The target is a DUF222 domain-containing protein from Aeromicrobium.

Target sequence: MAPDMANALIQRQHLIESRVSALAEAALAQQEAWLKRLGTPPAGDQRLERWLQELRTVVAYRDRYAVDSSAVLGDARSDAQRLDHARAAHAIRRARTISDEACDVSPVVDPRIAVRERSR

Starting nanobody, numbered sequentially along its chain: EVQLVESGGGLVQPGGSLRLSCAASGFTSDNAIESWVRQAPGKGLEWVSYIFVNNGFTNYADSVKGRFTISRDNSKNTLYLQMNSLRAEDTASYYCARGPFSRSRRDVWGQGTLVTVSS

Here is the predicted structure of the unmutated complex.
């Protein structure tokens, strides 16, 4: 792939991620009813990272297929949409599992923070 | 350039209160998550709390729930941690950290402020 084509694809991906992130934040701010199926944002920065990734998957699906604000995923109308629907349904289940995890307070911290600590 | 600067640490007696501040500068988007993380002497880092900058959603470690309150004054671009009913085990260096909502990693960290809870 030519370098200018690779740069264009990288920029397009950043714009898509920015839109999905903005829609996810707006949904949380508006407390949209479909969010109840995902649970609540969990305690802990690492668990929050995992939960937000699943939320972004669901938001990307809803945006791509123009899902009604009252539905979680709505009905799939094509074979391609059915595949994406299944992926989004899995993301909902994973988000709920993360939301329901018990939060134990421990001196062992987020692996990202521990890696930085060792480099001191 | 982006920067986080903590302040407000010091020596306080058990049962006392303290408010930490974290001034943010240079950030161009409020689509972010800010956290407090602490490190007790000789221990690893421990997550304390986070807040979503734009909508104010918060969460806390069980060890601090009901005693600590995270908040943000968006007009001053400043994050706070109100710490009440302090205990000896709250003794630590307290760091603020920030990362974009679109990426769940905290990319920017302050230098920390020391809180000592002792008689």
């Amino acid at each position: 792939m030519a370098p200018d084509m690779a740069n264009a694809l990288i920029q397009r991906q950043h714009l898509i991620e920015s839109r999905v992130s903005a829609l996810a934040e707006a949904a949380l701010a508006q407390q949209e009813a479909w969010l109840k199926r995902l649970g609540t944002p969990p305690a802990g920065d690492q668990r929050l990272e995992r939960w937000l990734q699943e939320l972004r998957t669901v938001v990307a699906y809803r945006d791509r297929y123009a899902v009604d604000s009252s539905a979680v995923l709505g009905d799939a109308r094509s074979d391609a949409q059915r595949l994406d629907h299944a992926r989004a349904a899995h993301a909902i289940r994973r988000a709920r599992t993360i939301s329901d995890e018990a939060c134990d307070v421990s001196p062992v911290v987020d692996p990202r923070i521990a890696v930085r600590e060792r480099s001191r | 350039e982006v920067q986080l600067v903590e302040s407000g640490g010091g020596l306080v007696q058990p049962g006392g209160s303290l408010r930490l501040s974290c001034a943010a500068s240079g950030f161009t988007s409020d689509n972010a998550i800010e956290s407090w993380v602490r490190q007790a002497p000789g221990k690893g880092l421990e997550w304390v709390s986070y807040i979503f900058v734009n909508n104010g959603f918060t969460n806390y470690a069980d060890s601090v729930k009901g005693r600590f309150t995270i908040s943000r004054d968006n007009s001053k671009n400043t994050l706070y941690l109100q710490m009440n009913s302090l205990r000896a085990e709250d003794t630590a260096s307290y760091y603020c950290a920030r990362g974009p909502f679109s990426r769940s990693r905290r990319d920017v960290w302050g230098q920390g402020t020391l809180v000592t809870v002792s008689s």

All structures and effects on binding described here are computed predictions, not measurements.

Problem: What do F101L and R106K, both in CDR3, do to the starting nanobody?

Solution: They are predicted to be helpful, and this mutant becomes the best design so far. In a shifted pose, Leu101 lies against the target's Glu25, Leu28 and Ala29, giving up Phe101's contacts with Ala24, Leu52 and Arg56. Lys106, still positive, keeps the salt bridge to target Asp45. CDR2 gains hydrogen bonds to the target backbone, perhaps outweighing those that binder Ser35 and Trp47 lose with Asp45.

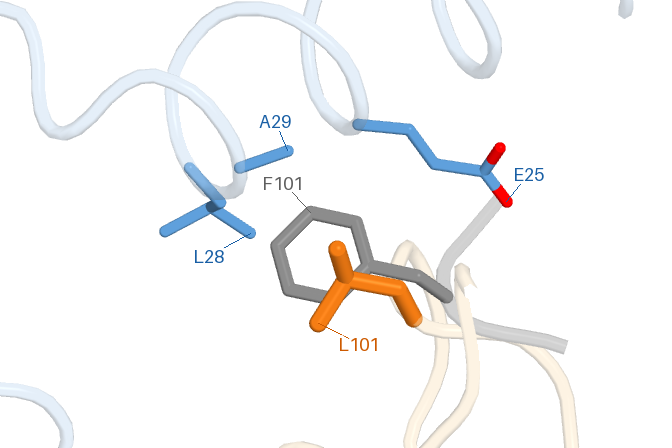
F101L, with the old side chain gray, the new one orange, and target Glu25, Leu28 and Ala29 blue. Here and below, any dashes link polar atoms that lie close in one sampled model; some don't hold up in repeat predictions, and the text doesn't count them.

Problem: How does that design respond to N59V in CDR2 and S104K in CDR3?

Solution: The pair is predicted to be very harmful. Valine cannot reproduce Asn59's side-chain hydrogen bond to the backbone of target Pro41, and lysine may be too long where Ser104 bonds to target Asp45 and Glu49. No reliable complex emerges to test either idea.

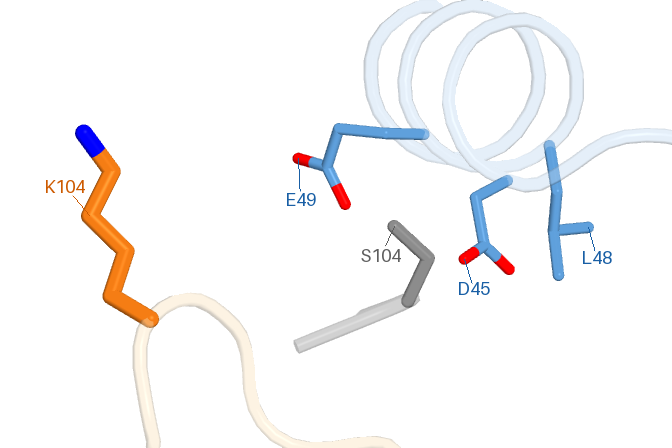
S104K beside target Asp45, Leu48 and Glu49.

Problem: What about F52P in CDR2 with K106Y?

Solution: This mutant is far less likely to bind, by the model, and its placement is uncertain. Proline removes the ring resting on target Pro41, while tyrosine lacks the charge to pair with target Asp45.

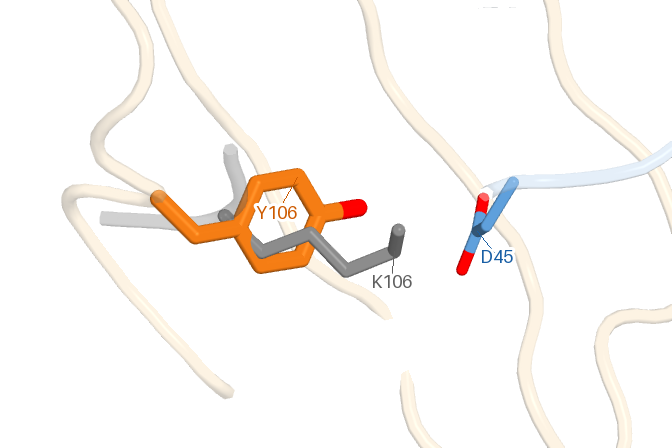
K106Y beside target Asp45.

Problem: How does CDR3 take P100V and K106L?

Solution: The prediction is severe damage, with no dependable pose. Pro100 only grazes target Glu25 but may hold the loop in shape, and leucine cannot form Lys106's salt bridge.

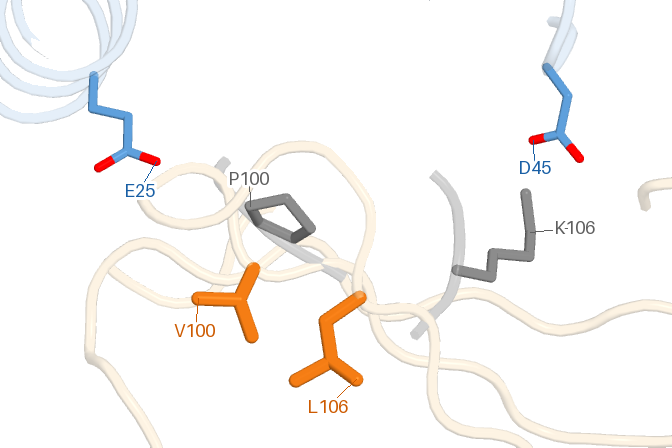
K106L and P100V with target Glu25 and Asp45.

Problem: What follows from N59Y plus S102A in CDR3?

Solution: Binding becomes much less likely, by the model. Alanine lacks the hydroxyl through which Ser102 bonds to target Glu25, and tyrosine may not fit against the target backbone as Asn59 does. Without a convincing complex, the cause remains open.

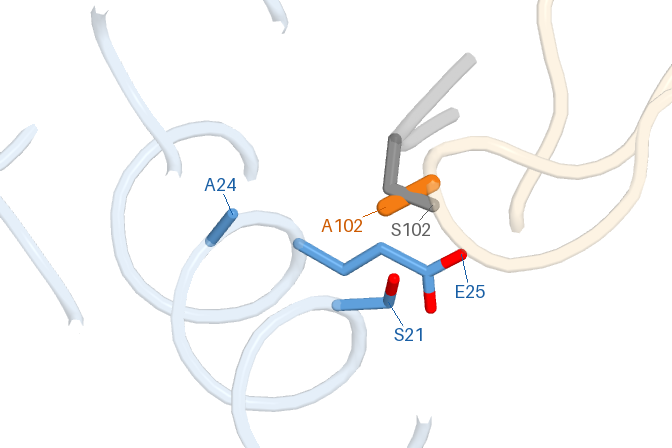
S102A near target Ser21, Ala24 and Glu25.

Problem: What happens with I33L in CDR1 and L101Y?

Solution: Together they are predicted to be highly damaging. Leu33 meets target Leu48 more fully than Ile33, but Tyr101 loses target Ala29, and binder Arg103 stops resting on target Arg56. These modest changes hardly explain so large a drop.

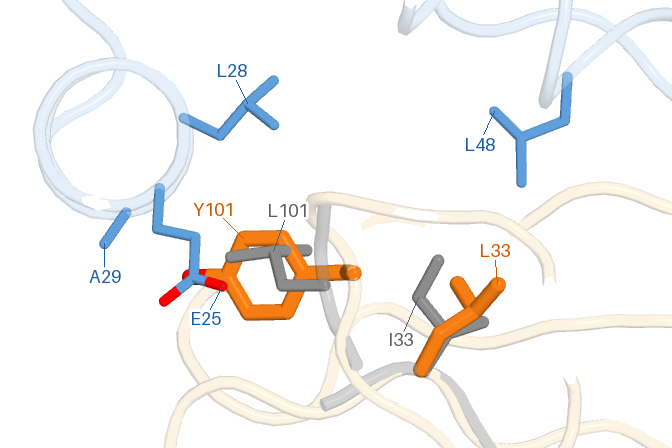
L101Y and I33L with target Glu25, Leu28, Ala29 and Leu48.

Problem: How does N31Y in CDR1 fare alongside P100V?

Solution: Considerable harm is predicted. Tyr31 keeps Asn31's contact with target Glu25 and reaches Ala29, while Val100 finds no lasting partner. The pose moves, and binder Arg103 and Ser104 lose contacts, suggesting a disturbed CDR3.

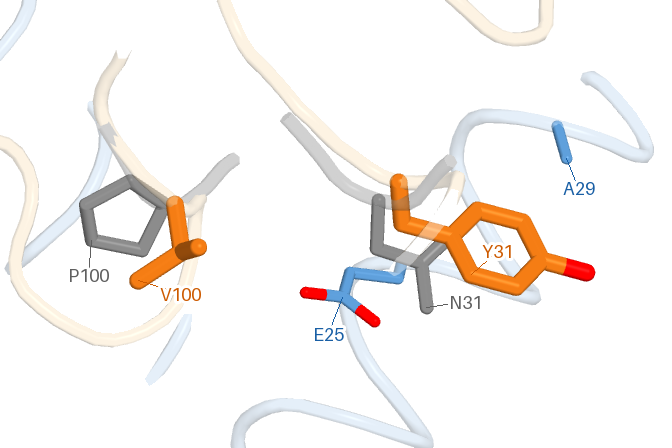
N31Y and P100V near target Glu25 and Ala29.

Problem: What if L101Y is paired with K106R, restoring the starting arginine?

Solution: The model finds this mutant far less likely to bind. The binder shifts, Tyr101 again misses target Ala29, and Arg106 lies against target Arg112 instead of pairing with Asp45. Arginine does form that bridge in the starting design, so its behavior seems to depend on context.

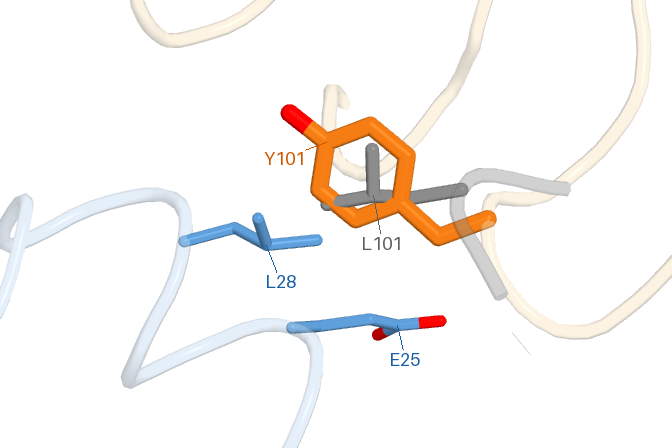
L101Y against target Glu25 and Leu28.

Problem: What comes of F57W in CDR2 with K106W?

Solution: The combination is predicted to be harmful. Trp57 retains Phe57's contact with target Pro41, reaches Leu28 and hydrogen-bonds to Gln31. Trp106 trades the salt bridge for a hydrogen bond to target Asp45, which may only partly replace the charge pairing.

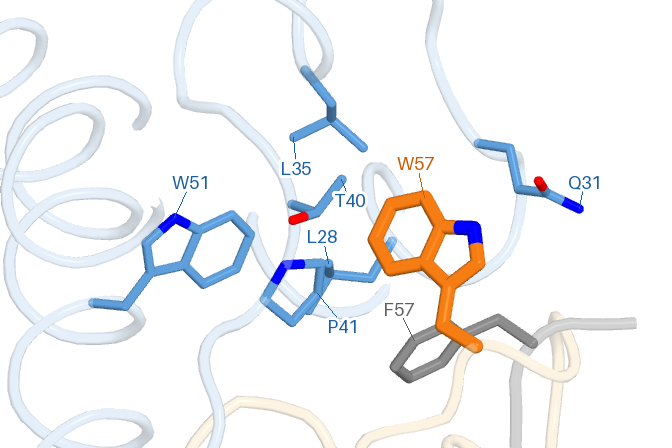
F57W among target Leu28, Gln31, Pro41 and their neighbors.

Problem: Where do I33V and S102P lead?

Solution: They are predicted to be very damaging, and the binder cannot be placed reliably. Valine shortens a side chain that scarcely reaches target Leu48. Proline removes Ser102's hydroxyl and may distort the backbone that bonds to target Arg56.

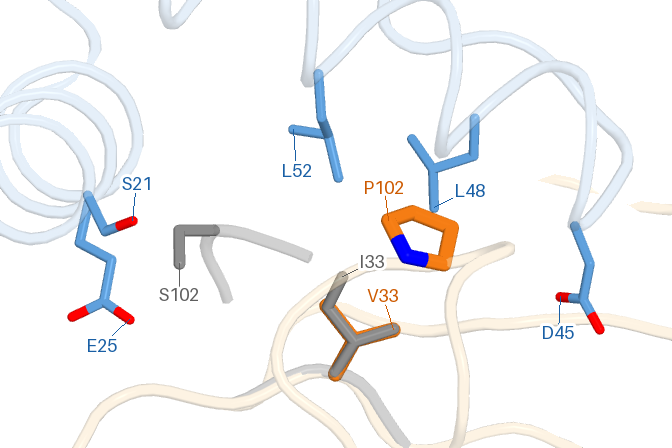
S102P and I33V near target Ser21, Glu25 and Leu48.

Problem: What is the effect of N54V in CDR2 with S104G?

Solution: The pair is predicted to be advantageous, and both substitutions join the best design so far. Val54 keeps Asn54's contact with target Ala29, a suitably nonpolar partner. Gly104 gives up serine's hydrogen bonds and merely brushes target Glu49 and Leu52. Meanwhile, binder Ile33 and Phe52 settle onto target Leu48, and Ser102 adds a backbone hydrogen bond to target Glu25. Glycine may allow a closer fit, though neither substitution is tested alone.

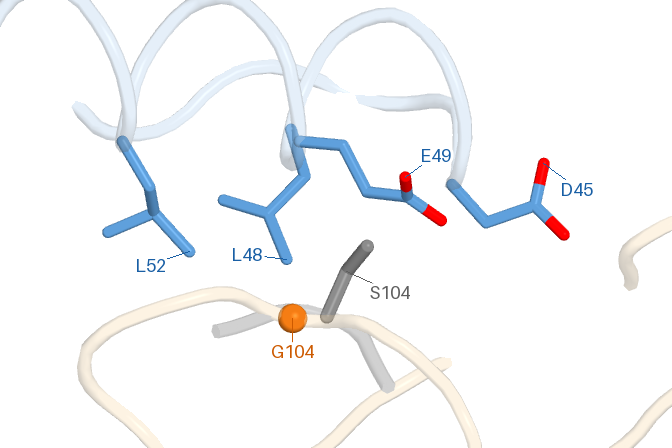
S104G facing target Asp45, Leu48, Glu49 and Leu52.

Problem: How does this design handle Y50T in CDR2 and S102R?

Solution: It becomes far less likely to bind, by the model, with no trustworthy pose. Threonine probably cannot reach the backbone of target Pro41 and Pro42 or cover Leu48 as Tyr50 does. Arginine at 102 could crowd the site or repel target Arg56.

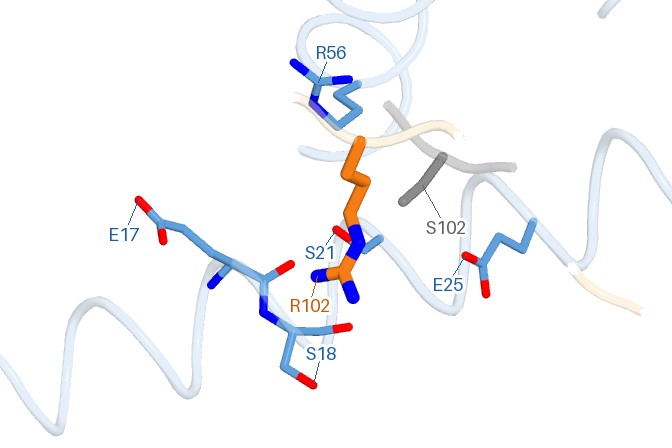
S102R near target Ser21, Glu25 and Arg56.

Problem: What do N31D and G104F bring?

Solution: Heavy damage is predicted. Asp31 adds a backbone hydrogen bond to target Glu25, and Phe104 spreads over target Asp45, Leu48, Glu49 and Leu52. Yet binder Ser102 loses its backbone bond to Glu25, and Arg103 its packing against target Arg56. The ring may gain contacts at its neighbors' expense.

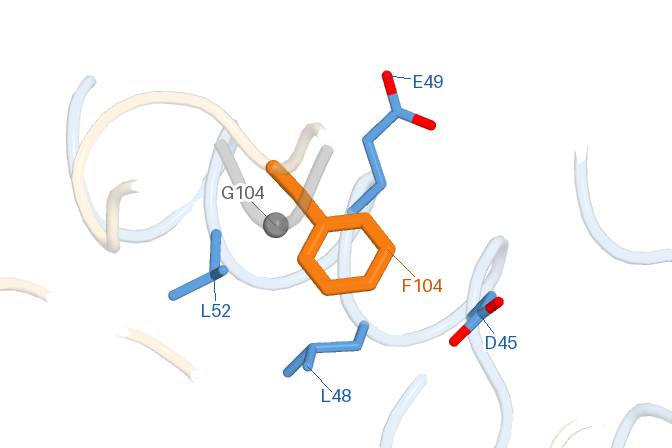
G104F against target Asp45, Leu48, Glu49 and Leu52.

Problem: What happens when Y50F and S102A each remove a hydroxyl?

Solution: The loss is predicted to be very harmful, leaving no credible complex. Tyr50's hydroxyl bonds to the target's backbone and Ser102's to its Glu25, so at least one of these groups probably matters greatly.

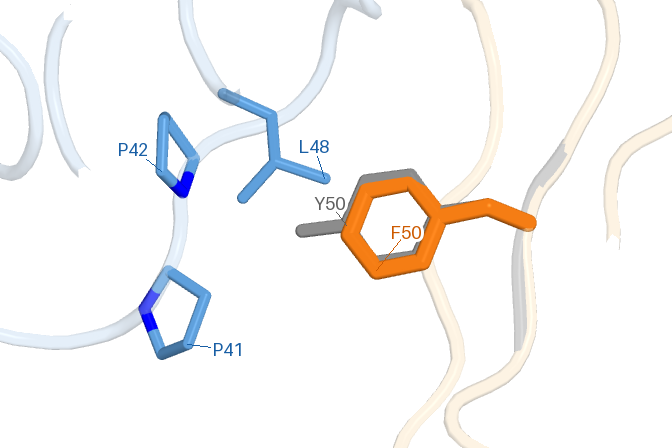
Y50F beside target Pro41, Pro42 and Leu48.

Problem: How about N31S with L101I?

Solution: This mutant is less likely to bind, by the model. Ser31 gains a hydrogen bond to target Glu25, and Ile101 touches target Glu25 and Leu28 just as leucine does. However, binder Ser102 loses its backbone bond to Glu25 and Arg103 its packing, perhaps because isoleucine branches closer to the backbone.

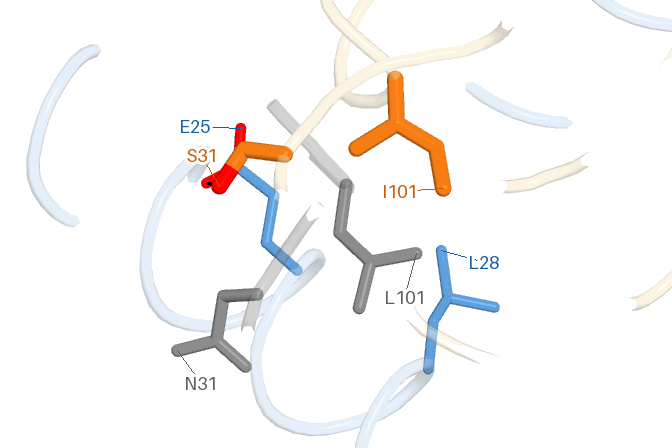
L101I and N31S with target Glu25 and Leu28.

Problem: How does CDR2 respond to Y50W and N59I?

Solution: The substitutions are predicted to be severely damaging, and the pose is unresolved. Tyr50 and Asn59 both hydrogen-bond to the backbone of target Pro41 and Pro42, which bulky tryptophan and nonpolar isoleucine probably match poorly.

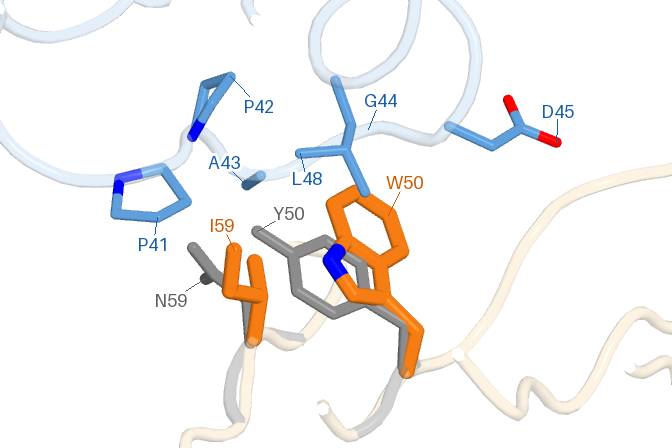
Y50W and N59I along target Pro41 to Asp45 and Leu48.

Problem: What results from N31S with R103S in CDR3?

Solution: The pair is predicted to be harmless but no improvement, so it is not kept. Ser103 only skims target Arg56, and the loss of Arg103's packing there may be offset by relief from like-charge repulsion. Ser31 still touches target Glu25, and its tolerance here hints that L101I causes the earlier decline.

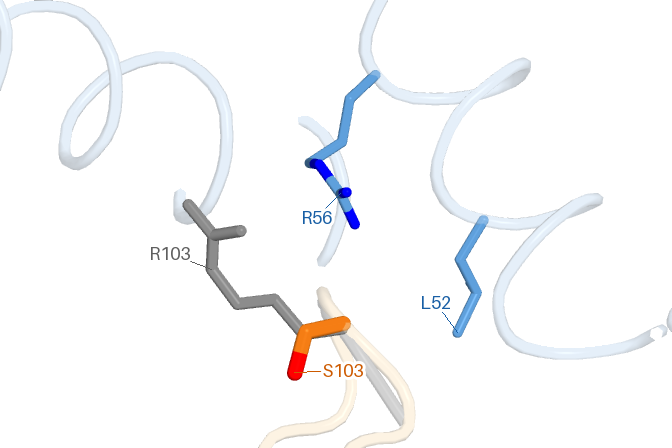
R103S near target Leu52 and Arg56.

The best design overall carries N54V, F101L, S104G and R106K, and is far more likely to bind than the starting nanobody, by the model.

Final sequence: EVQLVESGGGLVQPGGSLRLSCAASGFTSDNAIESWVRQAPGKGLEWVSYIFVVNGFTNYADSVKGRFTISRDNSKNTLYLQMNSLRAEDTASYYCARGPLSRGRKDVWGQGTLVTVSS

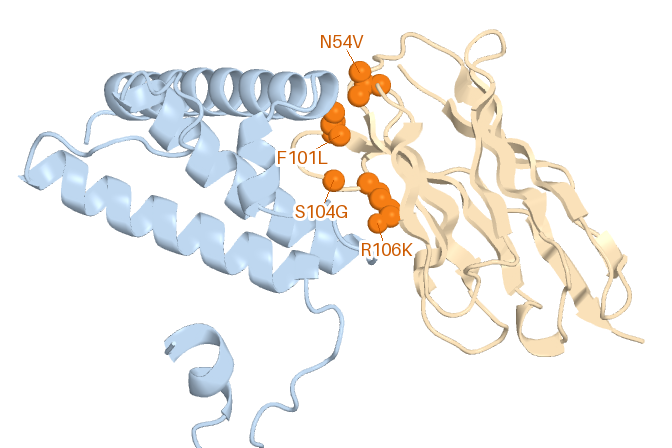
The final complex, with the target pale blue, the binder pale orange and the changed side chains as orange spheres.

The predictions favor a binder that holds the target's Pro41 to Gly44 loop and the helices beside it. At the loop, they favor hydrogen-bonding side chains at binder Tyr50 and Asn59, surrounded by the aromatic Trp47, Phe52 and Phe57. On the helices, they favor nonpolar Val54 against target Ala29, Leu101 against target Leu28 and Ile33 against target Leu48. The small, polar Ser102 suits target Glu25, the positive Lys106 suits target Asp45, and position 104 does best kept tiny.

The predictions disfavor mutants that strip the polar groups from binder positions 50, 59 or 102, neutralize 106, add bulk at 101 or 104, or replace Pro100 with valine. Because the substitutions come in pairs, each preference at a single position remains an inference.